Researcher: The target is a DUF6950 family protein from Hoeflea, possibly a single domain of it.

Target sequence: MSAPVNRAATVSGIVRTARAETYVYGSNDCFFLGLKVIDALNGTSHVKTYSGAYRTLKGAQRALRKRGHTSIVTLYAGLLPQIPWGRARIGDLAVVDVDGVEHVGVHGGQAWMSITESGPVTWPLHMAKAAFKV

Starting minibinder sequence: QLYRLLSQLNSEEDKQIREEFEAFGPKEFLEMSEEERIRVVRQYIQSYRLSQAGAFEKLEERGEEAAAVASEEEEELIRLYARALVALAESQ

Backbone model:
């Protein structure tokens, strides 16, 4: 499976689109942002797999546990190679803990880029609890 | 000038970078190109410096990543640290 010719443009476009759309748990949230990047870069269909699985934060946590995971980290470890965050490049993913809640961020070059209910967010790379190569 | 550059890296940053170096695996680090090693070390150093300088609040205000440009002194530190890590990896 080959990567897209213009990885940075693909990733930037996905992040920009997600940040321009209304935040919706289970369709346009940080977890789906990560899935969209994986699908675009690796040619997979993870967005389709998780479509309709939840509509709230608690629903997302239940959906994760239903699939045998207590953490996004273990879910991603089954899909992608885990890497130290210092090796990450544009399009790689991180799991970041913020106030006891796991979030997904997309490497944008110098920081993790993501979305929340309150709008776009950016986190320092060293905040990654785990990082994954896409 | 080297001493001054190294003094800009506080002991907690140095500890965290060294712990992440162990997660690299020395063999994999040695197999990288020099350019890739510099890129990796730059990320470790700059992530903490951008956070300490309040730069991430500015990135959040803009909604996209802003390019941070390392000074000549920072680039020298990055290259020096990468060489030190190569030496450490070779000793293992």
């Amino acid at each position: 499976m080959s990567a897209p010719v213009n990885r940075a443009a693909t990733v930037s476009g996905i992040v920009r689109t997600a940040r321009a759309e209304t935040y919706v748990y289970g369709s346009n949230d940080c977890f789906f942002l990560g899935l969209k990047v994986i699908d675009a870069l690796n040619g997979t269909s993870h967005v389709k797999t998780y479509s309709g699985a939840y509509r709230t934060l608690k629903g997302a946590q239940r959906a994760l546990r239903k699939r045998g995971h207590t953490s996004i980290v273990t879910l991603y470890a089954g899909l992608l190679p885990q890497i130290p965050w210092g090796r990450a490049r544009i399009g790689d993913l991180a799991v970041v803990d913020v106030d006891g809640v796991e979030h997904v961020g997309v490497h944008g070059g110098q920081a993790w880029m993501s979305i929340t209910e309150s709008g776009p967010v950016t986190w320092p790379l060293h905040m990654a609890k785990a990082a994954f190569k896409v | 000038q080297l001493y001054r550059l190294l003094s800009q890296l506080n002991s907690e940053e140095d500890k965290q970078i060294r712990e992440e170096f162990e997660a690299f695996g020395p063999k994999e680090f040695l197999e990288m190109s020099e350019e890739e090693r510099i890129r990796v070390v730059r990320q470790y150093i700059q992530s903490y410096r951008l956070s300490q300088a309040g730069a991430f609040e500015k990135l959040e205000e803009r909604g996209e990543e802003a390019a941070a440009v390392a000074s000549e002194e920072e680039e020298e530190l990055i290259r020096l640290y990468a060489r030190a890590l190569v030496a450490l990896a070779e000793s293992q």

Modeller: All structures and binding effects here are computational predictions, with no experimental measurement behind them.

Researcher: Hypothetically, would Q43→N make the starting binder, our first reference, better or worse at binding?

Modeller: Worse, in the prediction. Binder Q43, in helix 4, hydrogen-bonds to target H107 and the backbone of G86 and A88, and rests against L125. The shorter asparagine keeps all this, but binder R39 and Y44 lose their hydrogen bonds to the target backbone. The cost in this setting may therefore fall on its neighbours.

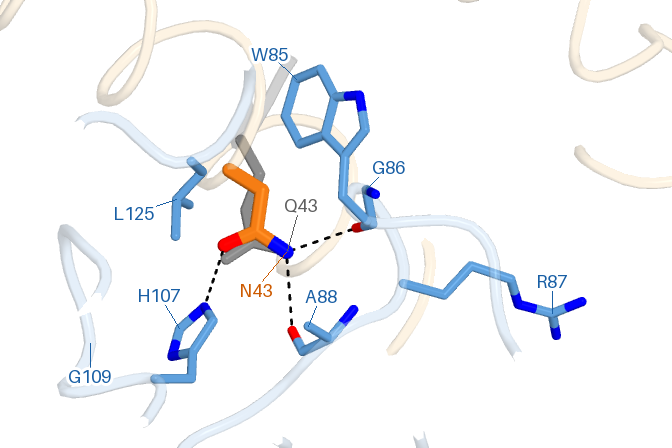
Q43→N near target G86, A88, H107 and L125, with the old side chain gray, the new one orange and target residues blue. These views use one predicted model apiece and draw its polar contacts as dashes; the text counts only contacts that most of the models share.

Researcher: Describe how the variant with E20→M and E60→Q binds compared with the reference.

Modeller: It is predicted to bind more weakly. In helix 2, binder E20 grazes target P84, while methionine finds no lasting contact. In helix 5, binder Q60 trades contact with target V121 for packing and a backbone hydrogen bond at T122. The binder's following loop loses contacts with target R19, G108 and G109. Either mutation could be responsible.

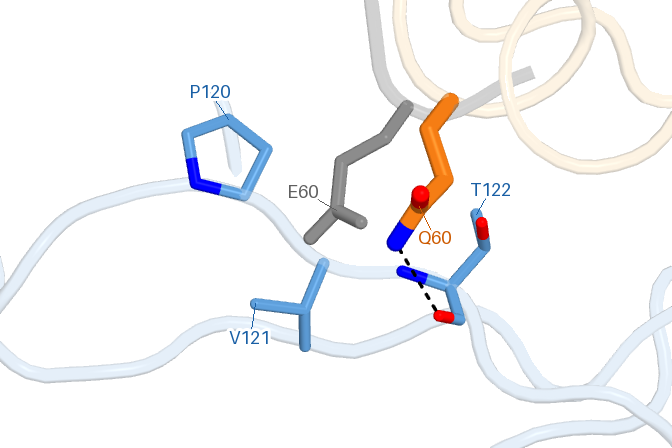
E60→Q beside target V121 and T122.

Researcher: Would you expect E20→T to loosen the binder's hold?

Modeller: Yes, the predicted hold loosens greatly, and no reliable bound arrangement emerges. Binder E20 only brushes target P84, so its contacts don't explain this. Threonine removes a charge and suits helices less well, and either might matter.

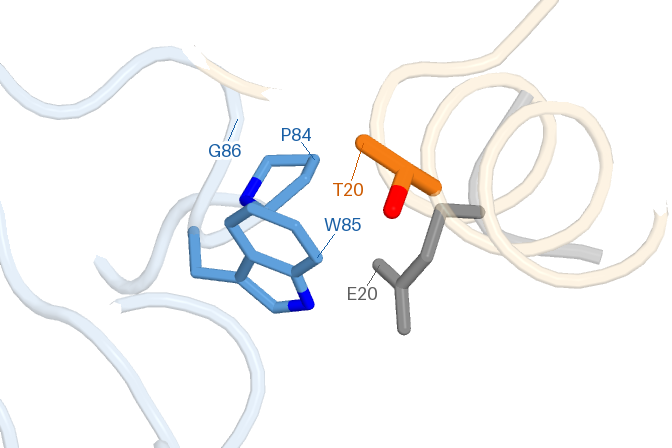
E20→T near target P84 and W85, overlaid on the reference pose.

Researcher: Would F24→R with V40→K leave it binding any differently?

Modeller: Yes, far more weakly by prediction, with no dependable pose. Binder F24 in helix 2 lies against target P84 and R87, and binder V40 in helix 4 against G86 and R87. Replacing these hydrophobic groups with positive charges beside an arginine is plausibly unfavorable, though their effects can't be separated.

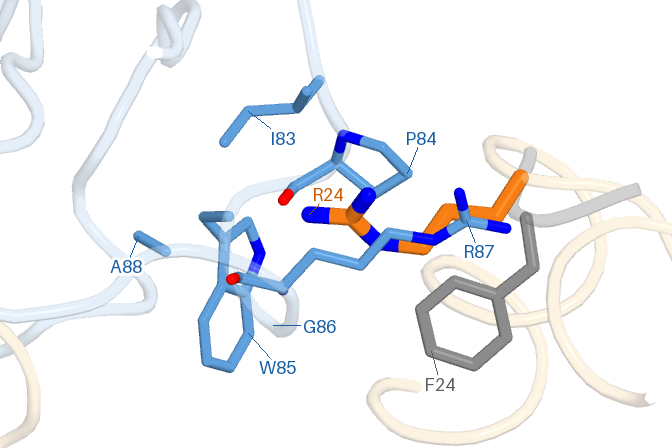
F24→R near target P84 and R87, overlaid on the reference pose.

Researcher: Would E28→K leave this binder worse at binding the target, or better?

Modeller: Much worse, as modelled, and the binder's placement becomes uncertain. Binder E28, in helix 3, leans on target R87 and forms a salt bridge with it. Lysine probably turns that attraction into repulsion.

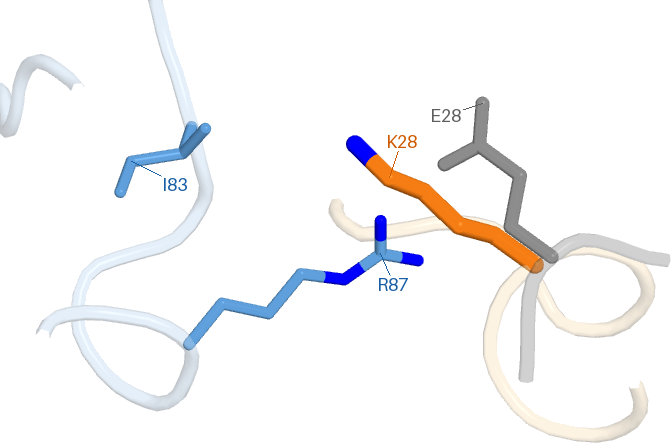
E28→K near target I83 and R87, overlaid on the reference pose.

Researcher: Describe how Q43→L compares with the reference.

Modeller: Its computed binding is far weaker, without a convincing complex. Leucine could offer hydrophobic contact to target L125, but its side chain cannot hydrogen-bond to G86, A88 or H107. Leaving those polar groups unpartnered is the likely cost.

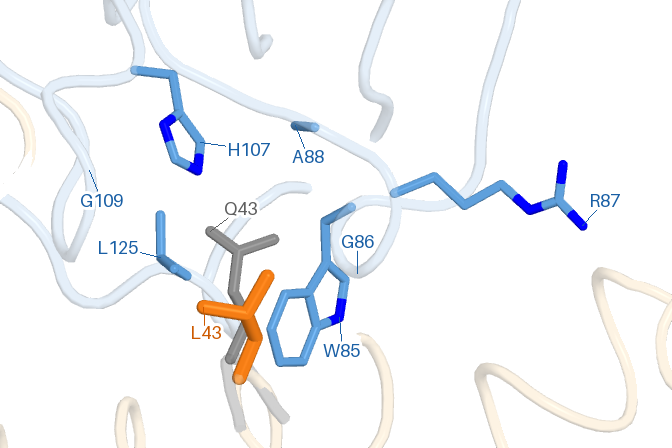
Q43→L among target G86, A88, H107 and L125.

Researcher: Would you expect E65→D to loosen the hold?

Modeller: Yes, it is predicted to loosen. Binder loop residue E65 lies along target G108, G109 and Q110, hydrogen-bonding to the backbone of G109 and Q110. Aspartate keeps the charge but only skims Q110, apparently too short to do more. Binder Y44, F56 and G63 also lose contacts.

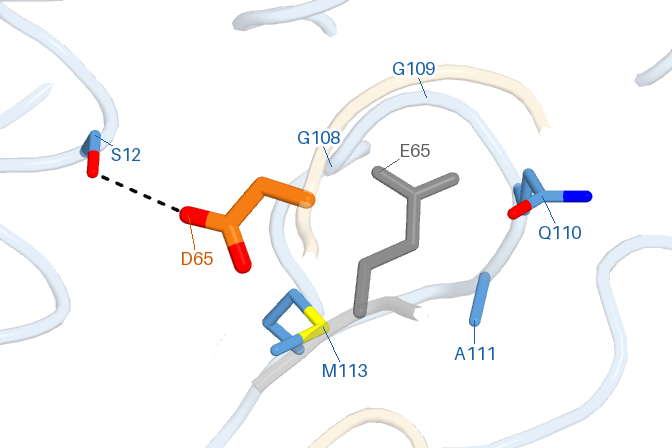
E65→D beside target G108, G109 and Q110.

Researcher: Would L59→G with A67→N change the binding?

Modeller: No, the prediction is essentially the same. Binder L59 in helix 5 lightly touches target A111 and T122, whereas glycine makes a backbone-to-backbone hydrogen bond with T122. Binder loop position 67 grazes target Q110 either way. Binder G63 and E65 lose contacts, so gains and losses may cancel. The reference stays.

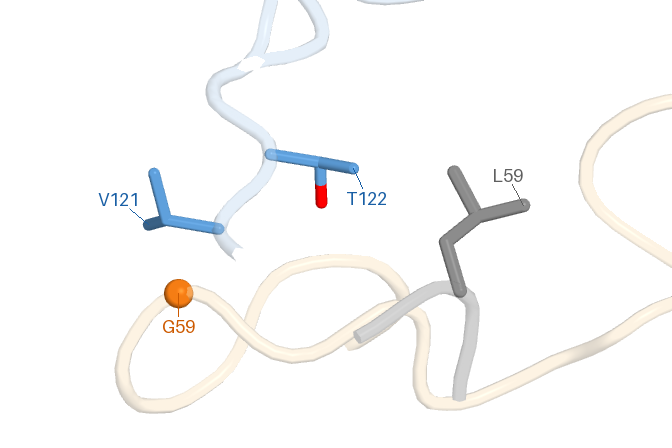
L59→G near target V121 and T122, with the old binder overlaid on the new pose.

Researcher: Hypothetically, would the binder do better or worse against the target with Q43→E?

Modeller: Far worse in the prediction, with no trustworthy placement. Glutamate matches glutamine's size, but is charged and its side chain cannot donate hydrogen bonds. The target backbone at G86 and A88 probably needs a donor, which an amide supplies.

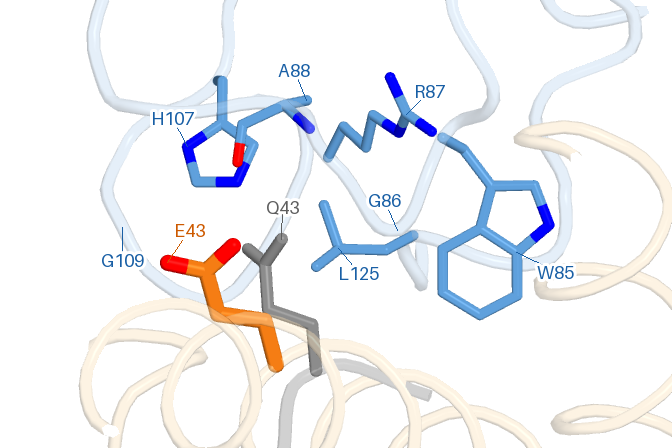
Q43→E near target G86, A88 and H107, overlaid on the reference pose.

Researcher: Describe the binding with V40→K and Y48→F together.

Modeller: It is modelled as much weaker, and the complex is poorly defined. Lysine again brings positive charge toward target R87. Binder Y48, in helix 4, sits against target W85 and H126, and phenylalanine keeps its ring but drops the hydroxyl. The lysine is suspect, having featured in an earlier large loss, but neither mutation appears alone.

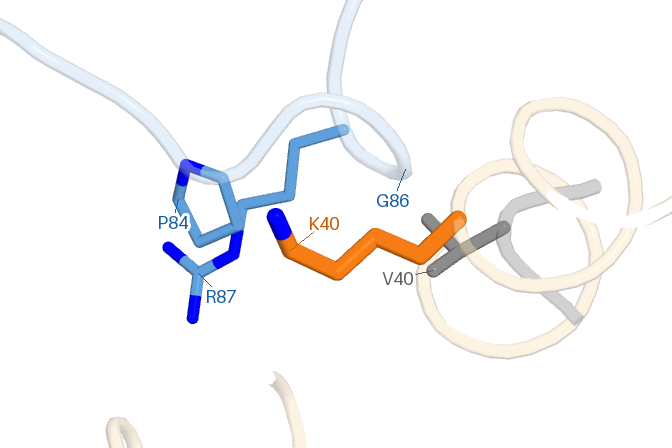
V40→K near target G86 and R87, overlaid on the reference pose.

Researcher: Would you expect E60→L to loosen the hold?

Modeller: Yes, sharply, according to the prediction, which settles on no clear pose. Binder E60 touches target V121, which might seem a good partner for leucine. That contact doesn't explain the loss, though the glutamate's charge may matter.

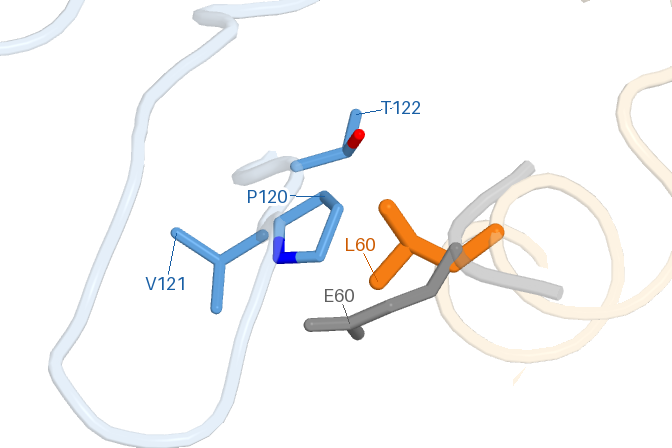
E60→L near target V121 and T122, overlaid on the reference pose.

Researcher: Would A23→V with Q43→P leave it binding differently?

Modeller: Yes, far more weakly as computed, with no credible docking. Binder A23 in helix 2 has no persistent target contact. Proline removes the amide that bonds to target G86, A88 and H107, and may distort helix 4. That seems the likelier cause, but valine could contribute.

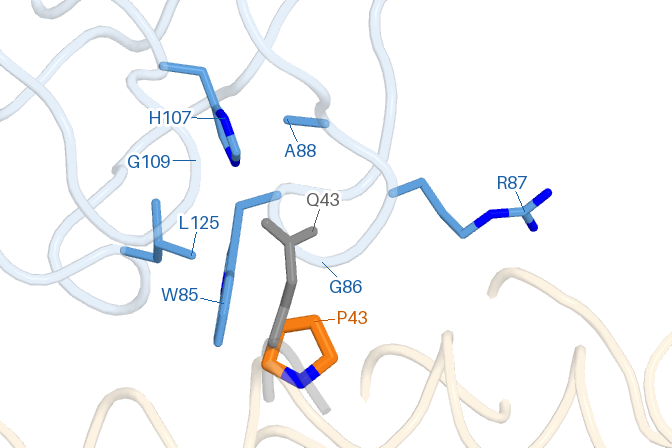
Q43→P among target G86, A88, H107 and L125.

Researcher: With Y48→W, would the binder grip the target better or worse?

Modeller: Much worse, by prediction, leaving the binding mode unresolved. Binder Y48 nestles against target W85 and H126. Tryptophan is also aromatic, but its bulkier double ring may not fit there.

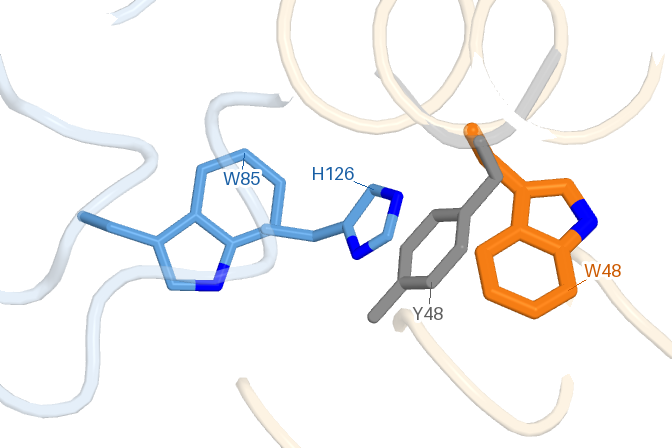
Y48→W beside target W85 and H126.

Researcher: Describe how V40→L with A67→D compares with the reference.

Modeller: Predicted binding is far weaker, and no pose is well supported. Leucine may crowd the place where binder V40 meets target G86 and R87. Aspartate adds charge to an already acidic binder loop, where A67 brushes target Q110. The blame could lie with either.

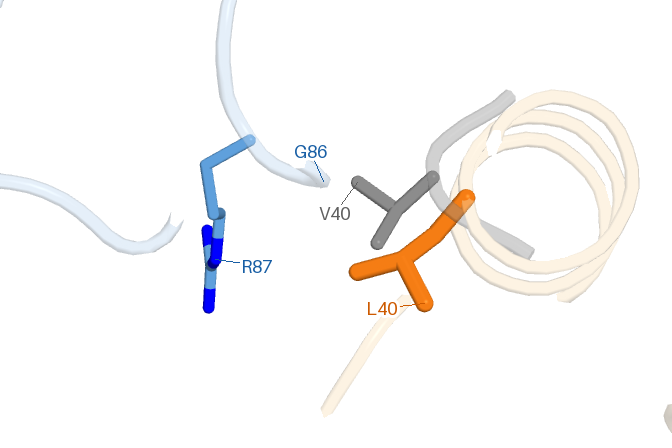
V40→L beside target G86 and R87.

Researcher: Would you expect M32→L to loosen the hold?

Modeller: No, it is predicted to tighten it. Binder position 32, in the loop before helix 4, rests on target R87 with either residue. Binder R39 now also lies against R87, and binder E20 hydrogen-bonds to target W85. Meanwhile binder E28 loses its salt bridge and Y44 its contact with target G86. The less flexible leucine may seat the binder better around the arginine. This becomes the reference.

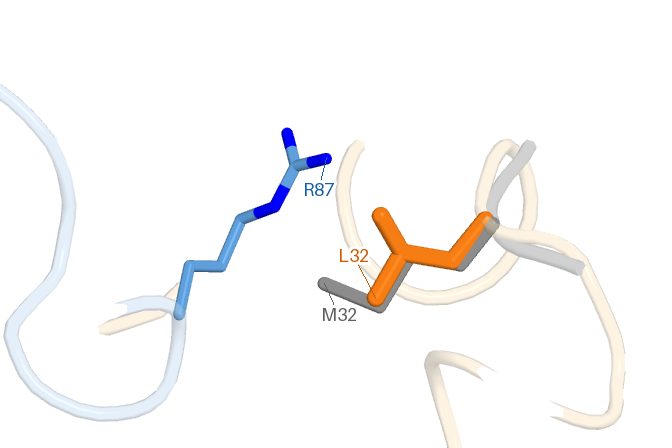
M32→L beside target R87, with the old binder overlaid on the new pose.

Researcher: Would R42→L with Q43→N bind any differently from this reference?

Modeller: Yes, more strongly, the prediction says. Binder position 42 in helix 4 has no stable target contact before or after. Binder N43 keeps the hydrogen bonds to target G86, A88 and H107, and adds packing against W85 and G86. The pose shifts, and binder Q46, Y48 and Q52 gain contact with target Q110, W85 and A111 respectively, while binder R39 loses its backbone hydrogen bonds and S51 leaves target P124.

Q43→N alone was unfavorable in the starting binder, so its effect may depend on binder L42, L32 or both. Neither new mutation can take sole credit, and both join the reference.

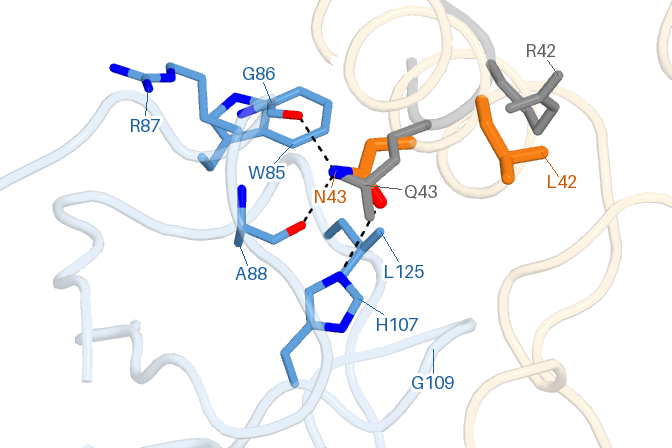
Q43→N, made with R42→L, near target W85, G86, A88 and H107.

Researcher: Hypothetically, would the F56→Y variant be a better or a worse binder of this target?

Modeller: Worse, as modelled. In the current reference, binder F56 in helix 5 lies against target S12, V15, R16, R19 and M113. Tyrosine sits by target P124 instead, the pose shifts, and binder L59 loses target S12. The added hydroxyl may be hard to accommodate at the phenylalanine's site. The reference stays.

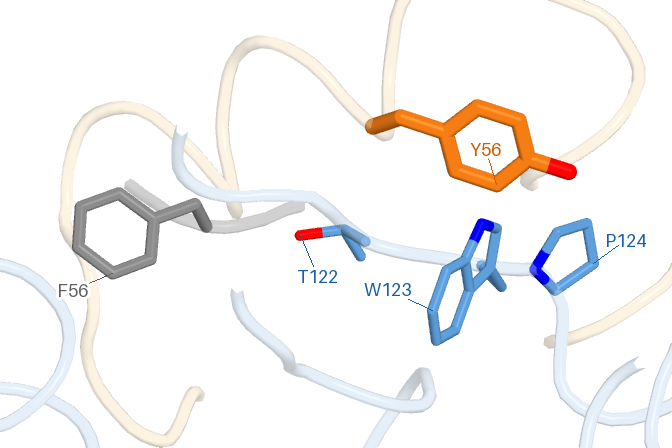
F56→Y near target T122, W123 and P124, with the old binder overlaid on the new pose.

Researcher: Which design comes out best overall?

Modeller: The one carrying M32→L, R42→L and Q43→N. It is predicted to bind far better than the start, with a confidently modelled interface.

Final sequence: QLYRLLSQLNSEEDKQIREEFEAFGPKEFLELSEEERIRVVLNYIQSYRLSQAGAFEKLEERGEEAAAVASEEEEELIRLYARALVALAESQ

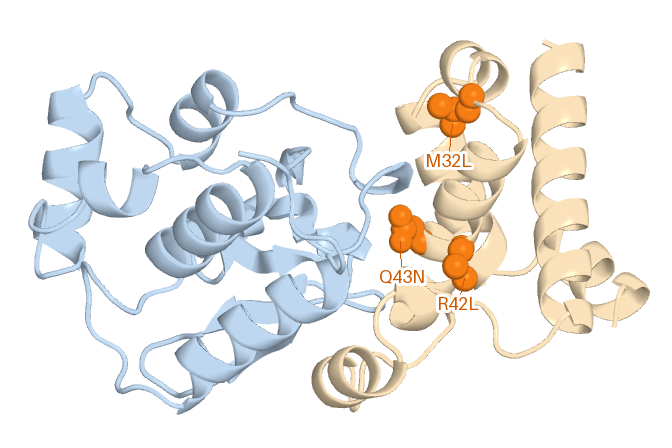
The final complex, with the target pale blue, the binder pale orange and side chains that differ from the start as orange spheres.

Researcher: What does this target want from a binder?

Modeller: The predictions favor a neutral amide at binder position 43, bonding to target H107 and the G86 and A88 backbone, with glutamine preferred at the start and asparagine working alongside binder L32 and L42. Nearby, binder S47 hydrogen-bonds to target L125 and H126, and binder Y48 meets target W85 and H126.

Around target R87, they favor hydrophobic binder residues F24, L32 and V40, with an acidic partner nearby, E36 in the final design. Binder E20 bonds to target W85. In helix 5, binder F56 and L59 provide hydrophobic contact around target S12 and M113, while binder E60 pairs with target R16.

They argue against positive charge near target R87, and against leucine, glutamate or probably proline at binder position 43. Tryptophan at binder position 48 and tyrosine at 56 are also disfavored, as are the tested replacements of E20, E60 and E65 in the starting binder.